The target is an Hpt domain-containing protein from Ignavibacteria.

Target sequence: MRNNLNSAEFKYIRLDYLDELTGGDEEIMEEMLKLFLENTPVSLKNLGELCTQKNYEELKKAAHKFKPTLSYVGILELEGVVPEIEKLAGEADPEGKIPELLKELAFYCEKGVQEISSYFNKKQE

Starting nanobody (VHH), with both chains numbered sequentially: DVQLVESGGGLVQPGGSLRLSCAASESISSSGFDAWYRQGPGEQRELVAVIISEDFAAYADSVKGRFTISRDNAKNMVYLLMSNLRPEDTAVYYCNRNSLNPWGQGTQVTVSS

Backbone model:
């Protein structure tokens, strides 16, 4: 039987870590990918709103909570981005760098969401 | 280096309950998650449960509805509450984060009449 996840061609998503973590258990891997799909748009919206409000205390907390979900999808372009947002929020973003980091985060997260959504749509067919 | 120490295992009758504990030597600051694995006699280590946040966890089908993973960030502890235990749950149980930490000694769970 084919392993559909191993056959999938992802450009931004890298499953190496998720595969190692789960021992190749496709059902658990897919459950975690579905969680990424569900959690990511909500988290991005919340981070953006908190940044606009300059609510750095809550922004730091929200970035901290998002890190685990992002960590297992392996988007290399985002390496260090959420930890940097968290750090800068703890310093009240003295140089105003967080908005640009959030744009970068949103761009690559949307690419990941599109790839994972496409995978599940094809599997459903 | 983060060290993880498992405890709480033991001998229990079928249908019984145990709570496993995992102590970390330092707070884990990287973006990661905590997991429990188990290894039965002559078997490969398999994922049992993973916790991503207080509201999000995933489980192997064999333990869904019977096991609950949780953590207490203030105490830097991860737990596995096991209920309605079966003989096939007999294994050495290990906690780990991101598979990057060295495996600990584990804690033996034996379910036997």
């Amino acid at each position: 039987m084919r392993n559909n996840l191993n056959s999938a061609e992802f450009k931004y998503i890298r499953l190496d870590y998720l595969d190692e973590l789960t021992g190749g258990d496709e059902e658990i891997m897919e459950e975690m990918l579905k969680l990424f799909l569900e959690n990511t748009p909500v988290s991005l919206k919340n981070l953006g709103e908190l940044c606009t409000q300059k609510n750095y205390e809550e922004l730091k907390k929200a970035a901290h909570k998002f890190k685990p979900t992002l960590s297992y999808v392996g988007i290399l372009e985002l390496e260090g981005v959420v930890p940097e947002i968290e750090k800068l929020a703890g310093e009240a973003d003295p140089e105003g760098k967080i908005p640009e980091l959030l744009k970068e985060l949103a761009f690559y997260c949307e690419k990941g969401v599109q790839e994972i959504s496409s995978y599940f749509n094809k599997k459903q067919e | 280096d983060v060290q993880l120490v498992e405890s709480g295992g033991g001998l229990v009758q079928p249908g019984g309950s145990l709570r496993l504990s995992c102590a970390a030597s330092e707070s884990i600051s990287s973006s990661g998650f905590d997991a429990w694995y188990r290894q039965g006699p002559g078997e490969q280590r398999e994922l049992v449960a993973v916790i991503i946040s207080e509201d999000f966890a995933a489980y192997a089908d064999s333990v869904k509805g019977r096991f609950t993973i949780s953590r207490d960030n203030a105490k830097n502890m991860v737990y596995l509450l096991m209920s309605n235990l079966r003989p096939e749950d007999t294994a050495v149980y290990y906690c780990n984060r991101n598979s990057l930490n060295p495996w600990g000694q584990g804690t033996q769970v034996t379910v036997s009449s």

Every structure and binding effect described here is computed rather than measured.

## Candidate 1: I52R

For I52R, predicted binding deteriorates sharply relative to the starting design. In the binder's CDR2 loop, I52 nestles against the target's M32, L35, P68 and Y72. With arginine there, no reliable binding arrangement emerges, probably because a long, charged side chain suits this largely hydrophobic patch poorly. The starting design remains the current lead.

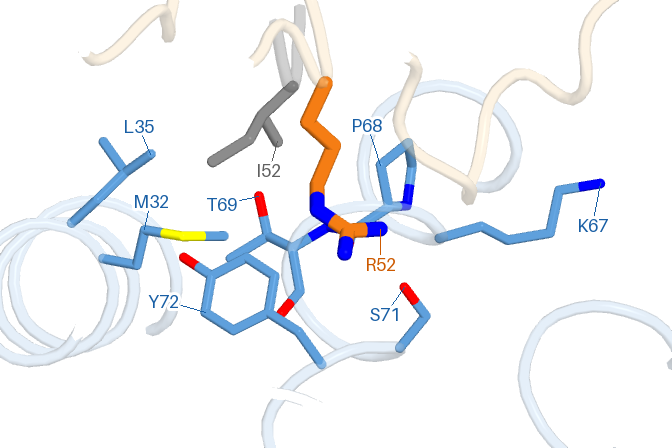
I52R overlaid on the earlier pose near target M32, L35, P68 and Y72, with the old side chain gray, the new one orange and target residues blue. Only one of the repeated predictions is pictured each time, with dashes for its possible hydrogen bonds; the text goes by what most predictions agree on, which may be fewer bonds.

## Candidate 2: S31L+R97M

Consider S31L+R97M, which tends to worsen modelled binding. S31 in CDR1 rests against target K67, while R97 in CDR3 has no consistent partner on the target. The candidate cannot be placed with confidence, and either substitution could be responsible.

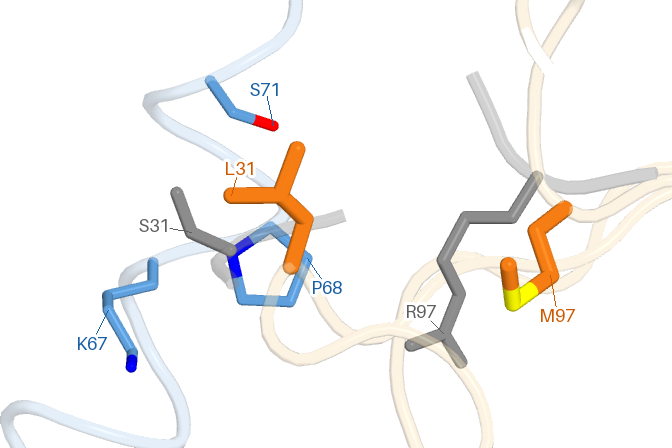
S31L+R97M, with target K67, P68 and S71.

## Candidate 3: Y59K

In our computational screen, Y59K is predicted to leave binding about the same. Tyrosine and lysine at this CDR2 position both merely graze target I28 and E31, which may explain the tolerance. Binder I52 loses its contact with target M32 at no evident cost. The substitution is not kept.

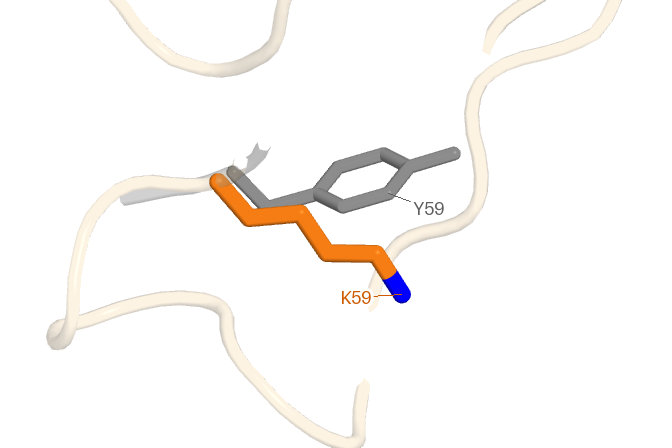
Y59K, with no target residue close enough to draw.

## Candidate 4: V50F+F56W

With V50F+F56W, predicted binding falls far below that of the current lead. In CDR2, V50 touches target M32 and F56 touches target L35. Both replacements are hydrophobic but larger, so crowding at either site could be why the complex becomes uncertain.

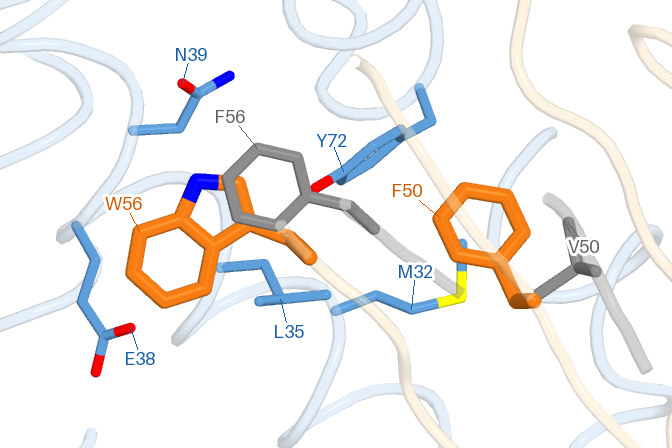
V50F+F56W, with target M32, L35, E38, N39 and Y72.

## Candidate 5: V50R

Consider V50R, which is expected to weaken binding greatly. Valine gives target M32 a compact, nonpolar neighbor, whereas arginine leaves the nanobody without a dependable placement. Its length, its charge or both probably make it a poor partner for methionine here.

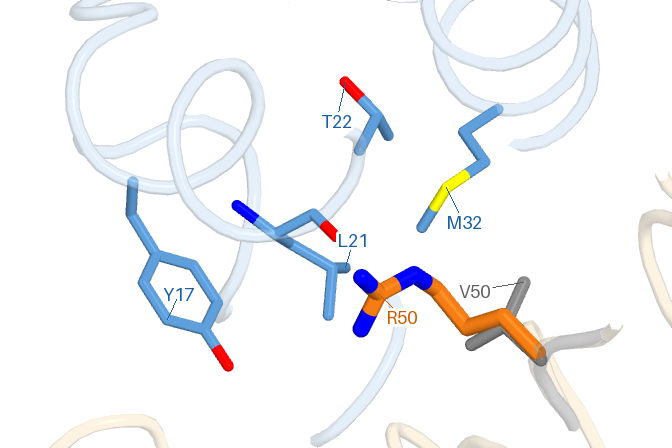
V50R overlaid on the earlier pose, with target Y17, L21, T22 and M32.

## Candidate 6: I52F+S99R

The screen predicts weaker binding for I52F+S99R. A rigid ring replaces I52 on the target's hydrophobic patch, and a large cation replaces S99, a CDR3 residue that skims target Y17 and L21. The resulting model is too uncertain to show which matters.

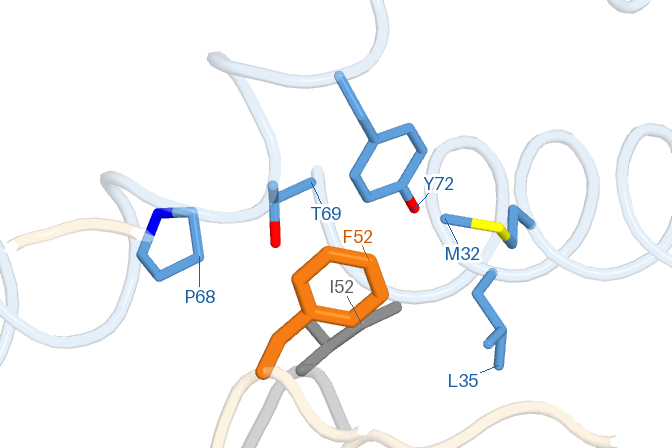
I52F, with target M32, L35, P68, T69 and Y72.

## Candidate 7: F33V

For F33V, predicted binding improves greatly over the current lead. F33 in CDR1 lies against target Y17, L21 and Y72, while valine retains only L21 in this model. Lost contacts do not explain a gain, though a compact side chain may let the surrounding surfaces settle together more easily. This candidate becomes the current lead.

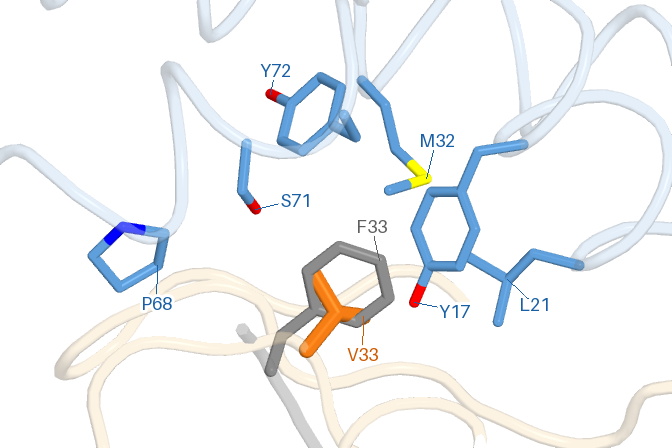
F33V, with target residues including Y17, L21 and Y72.

## Candidate 8: I52S

Consider I52S, which makes modelled binding much worse. Small, polar serine replaces the isoleucine that spans target M32, L35, P68 and Y72, and no convincing complex forms. Together with the arginine result, this suggests that the patch needs substantial nonpolar cover.

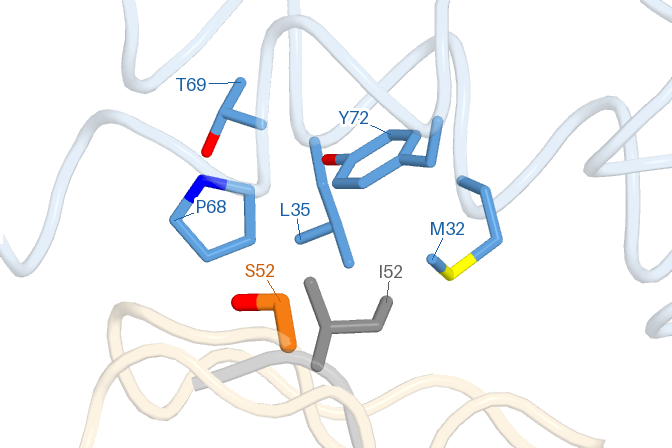
I52S, with target M32, L35, P68, T69 and Y72.

## Candidate 9: Y59G

In the screen, Y59G is predicted to weaken binding. Glycine keeps a faint contact with target I28 and loses one with E31, which hardly accounts for the decline. Since lysine is tolerated here in the starting design, glycine's flexibility may be unsettling the binder's own backbone.

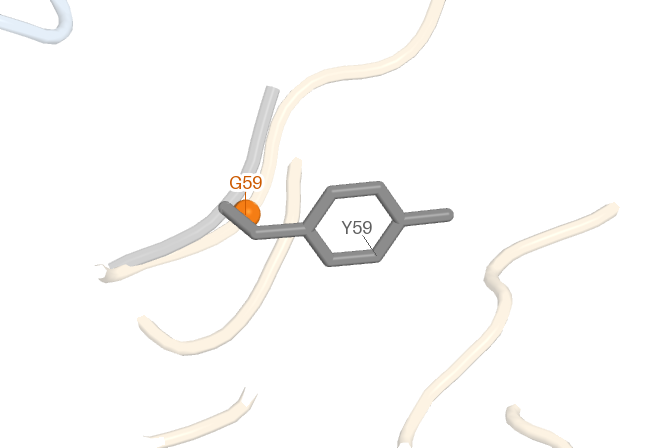
Y59G, with no target residue near enough to show.

## Candidate 10: S31A+S53T

With S31A+S53T, predicted binding improves on the current lead. Where S31 meets only target K67, alanine sits against H64, K67 and P68. In CDR2, S53 has no lasting target contact, while threonine brushes the target's N39 and T69.

Alanine's methyl group may suit the nonpolar parts of its neighbors better than a hydroxyl does, but neither substitution is tested alone. Both are carried forward.

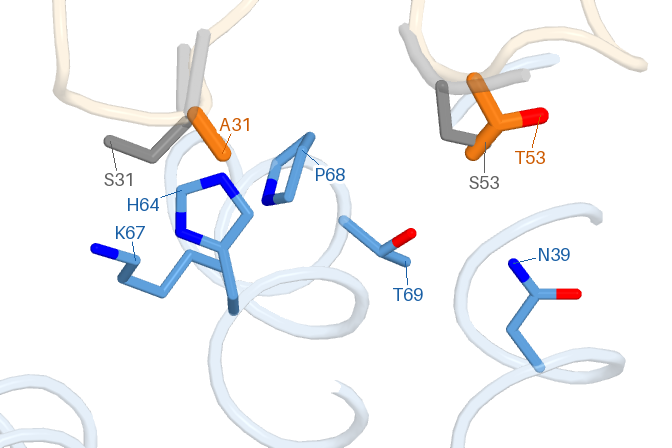
S31A+S53T, with target N39, H64, K67, P68 and T69.

## Candidate 11: I52L+S99N

Consider I52L+S99N, which sharply worsens computed binding. Leucine preserves contact with target M32, P68 and Y72 but loses L35. In the current lead, S99 now forms a hydrogen bond to target Y17; asparagine stays against that ring without the bond. Both substitutions look conservative, yet each removes an interaction, so precise shape may matter at either site.

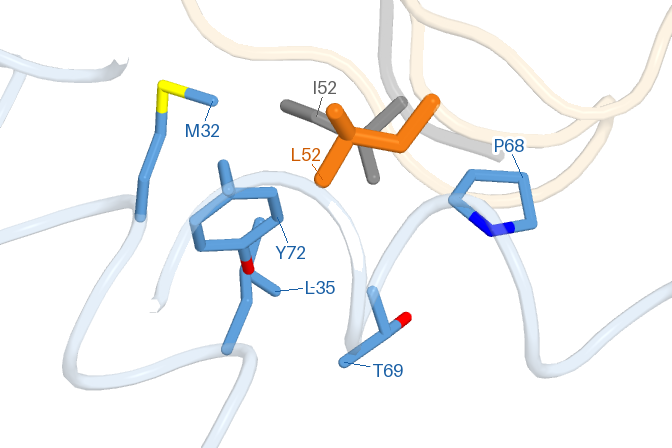
I52L, with target M32, L35, P68, T69 and Y72.

## Candidate 12: G32S+V33M

Our screen predicts weaker binding for G32S+V33M in CDR1. Serine, like glycine, only grazes target P68. Methionine trades valine's contact with target L21 for Y17, P68 and Y72. Meanwhile, binder A31 loses target K67, and binder I52 loses target P68. The longer side chain may displace its neighbors, although G32S could also contribute.

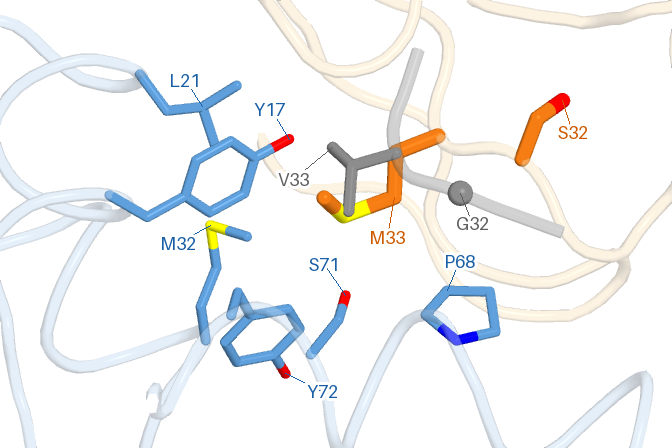
G32S+V33M, with target residues including Y17, L21, P68 and Y72.

## Candidate 13: D55E+F56A

For D55E+F56A in CDR2, predicted binding improves relative to the current lead. D55 has no steady target partner, but glutamate, one carbon longer, reaches target K65 to form a salt bridge. Alanine keeps F56's contact with target L35 and gives up E31.

Elsewhere, binder A31 loses target P68, and binder K64 loses a salt bridge to target E27. The new charge pair, the reduced bulk or both may outweigh these losses. The two substitutions join the current lead.

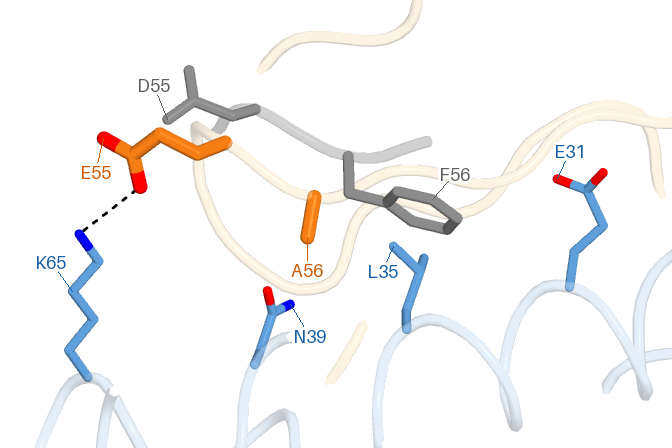
D55E+F56A, with target E31, L35, N39 and K65.

## Candidate 14: V50P+T53S

Consider V50P+T53S, which tends to worsen predicted binding. Proline keeps target M32 and adds I28, and binder V33 also gains target M32. Serine loses threonine's light contacts with target K65 and T69. Proline may strain the binder's backbone enough to offset the added packing, or the missing threonine may matter.

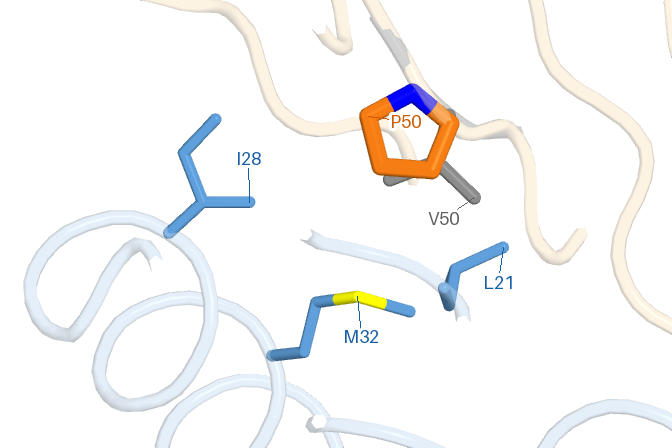
V50P, with target L21, I28 and M32.

## Candidate 15: S30T+S99D

In the screen, S30T+S99D is predicted to leave binding essentially unchanged. Threonine retains a hydroxyl in CDR1, and the hydrogen bond to target H64 survives. Aspartate loses S99's hydrogen bond to target Y17 and only skims the ring. That bond may be dispensable, unless S30T compensates. Neither substitution is kept.

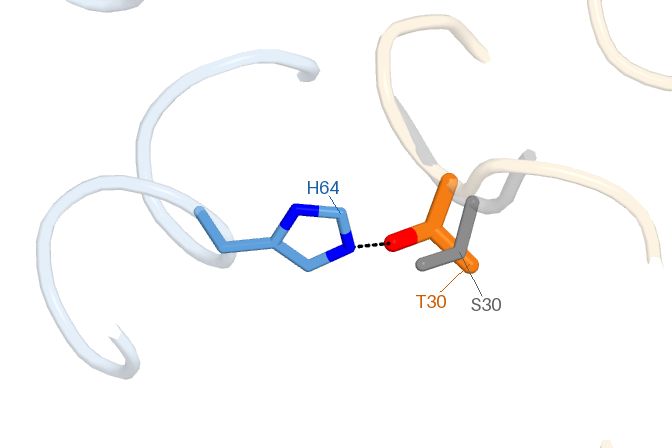
S30T, with target H64.

## Candidate 16: I52Y+Y59R

With I52Y+Y59R, predicted binding deteriorates steeply from the current lead. I52 now contacts target M32, L35, P68, T69 and Y72, whereas Y59 just reaches target I28. The candidate has no trustworthy bound structure. A bulky tyrosine in the hydrophobic patch is a plausible cause, though its effect is not isolated.

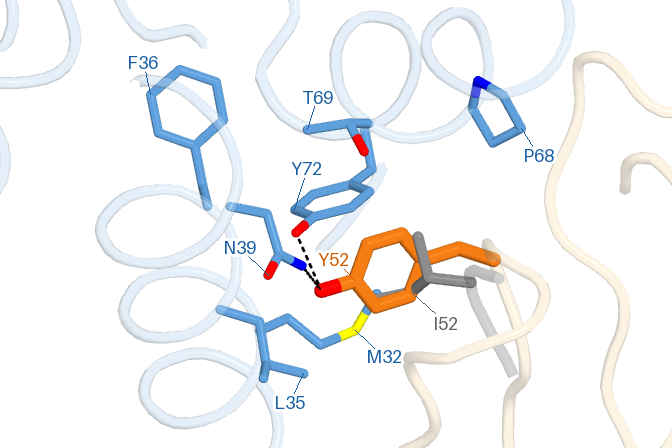
I52Y, with target residues including M32, L35, F36, P68 and Y72.

## Candidate 17: V50Y+T53G

Consider V50Y+T53G, which is expected to make binding far weaker. A large ring replaces the valine beside target M32, and glycine removes the side chain near target K65 and T69. The nanobody's placement becomes unclear, perhaps through crowding, a looser CDR2 or both.

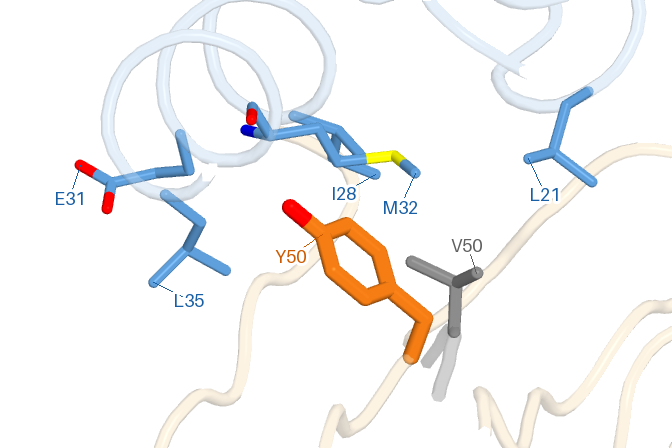
V50Y, with target L21, I28, E31, M32 and L35.

## Candidate 18: I52F+A58R

The screen predicts much weaker binding for I52F+A58R. A58 in CDR2 rests against target E31, so arginine might seem a natural charge partner, but no reliable complex emerges to support that pairing. Both candidates containing I52F fare poorly, hinting that the ring fits the hydrophobic patch badly, though each carries another substitution.

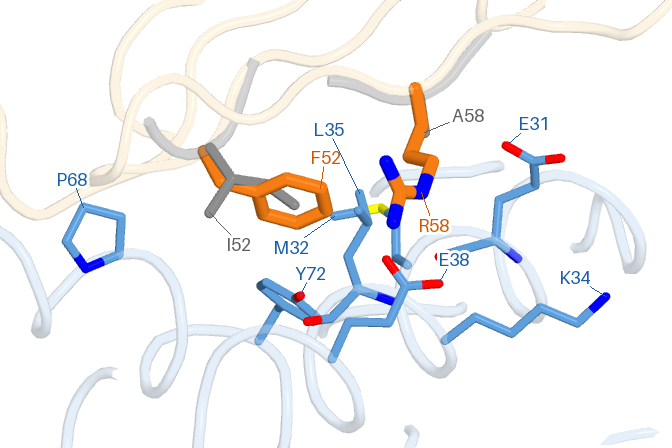
I52F+A58R overlaid on the earlier pose, with target residues including E31, M32, L35 and Y72.

## Candidate 19: G32S+S99G

For G32S+S99G, predicted binding declines relative to the current lead. Serine keeps a glancing contact with target P68 but loses S71. Glycine gives up S99's hydrogen bond and close packing with target Y17, only brushing Y17 and L21.

The changes spread: binder A31 gains target H64 and binder V33 swaps target L21 for P68, while binder S30 loses its bond to target H64 and binder I52 loses target L35. This suggests a less favorable seating of the nanobody, and the pair is dropped.

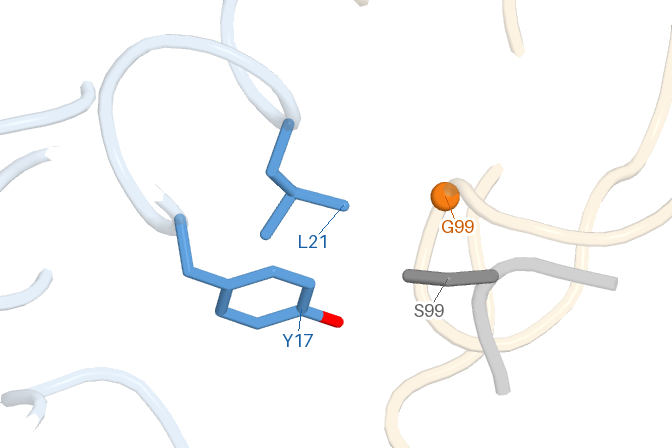
S99G, with target Y17 and L21.

## What this target wants

The best design overall carries S31A+F33V+S53T+D55E+F56A. It has a confidently modelled interface and is predicted to bind far better than the starting nanobody.

Final sequence: DVQLVESGGGLVQPGGSLRLSCAASESISSAGVDAWYRQGPGEQRELVAVIITEEAAAYADSVKGRFTISRDNAKNMVYLLMSNLRPEDTAVYYCNRNSLNPWGQGTQVTVSS

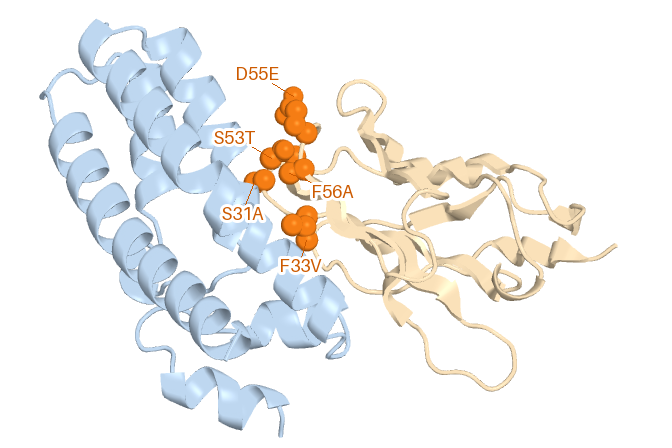
The final complex, with the target pale blue, the binder pale orange and side chains that differ from the start as orange spheres.

The predictions favor compact, branched hydrophobic residues at the center of the interface. Binder I52 covers target M32, L35, P68, T69 and Y72, binder V50 meets target M32, and binder V33 ends up against target Y17 and L21. F33V is the only gain traced to a single substitution.

Around that center, the favored design uses alanines at 31, 56 and 58 against target K67, L35 and E31, respectively. Binder E55 and K64 form salt bridges to target K65 and E31, and the small, polar S30 and S99 form hydrogen bonds to target H64 and Y17. The evidence for A31 with T53, and for E55 with A56, applies only to the pairs.

The framework contributes too: Y37 forms a hydrogen bond to the backbone of target L21, and L47 rests on target T22 and I28. Neither is varied here, nor is binder D61, which remains near the like-charged target E27.

Above all, the predictions favor keeping valine at 50 and isoleucine at 52. Every candidate that alters either fares worse, although only V50R, I52R and I52S are tested alone. They also argue against bulk at binder position 33 and glycine at 59, and against assuming that added contacts mean a better fit.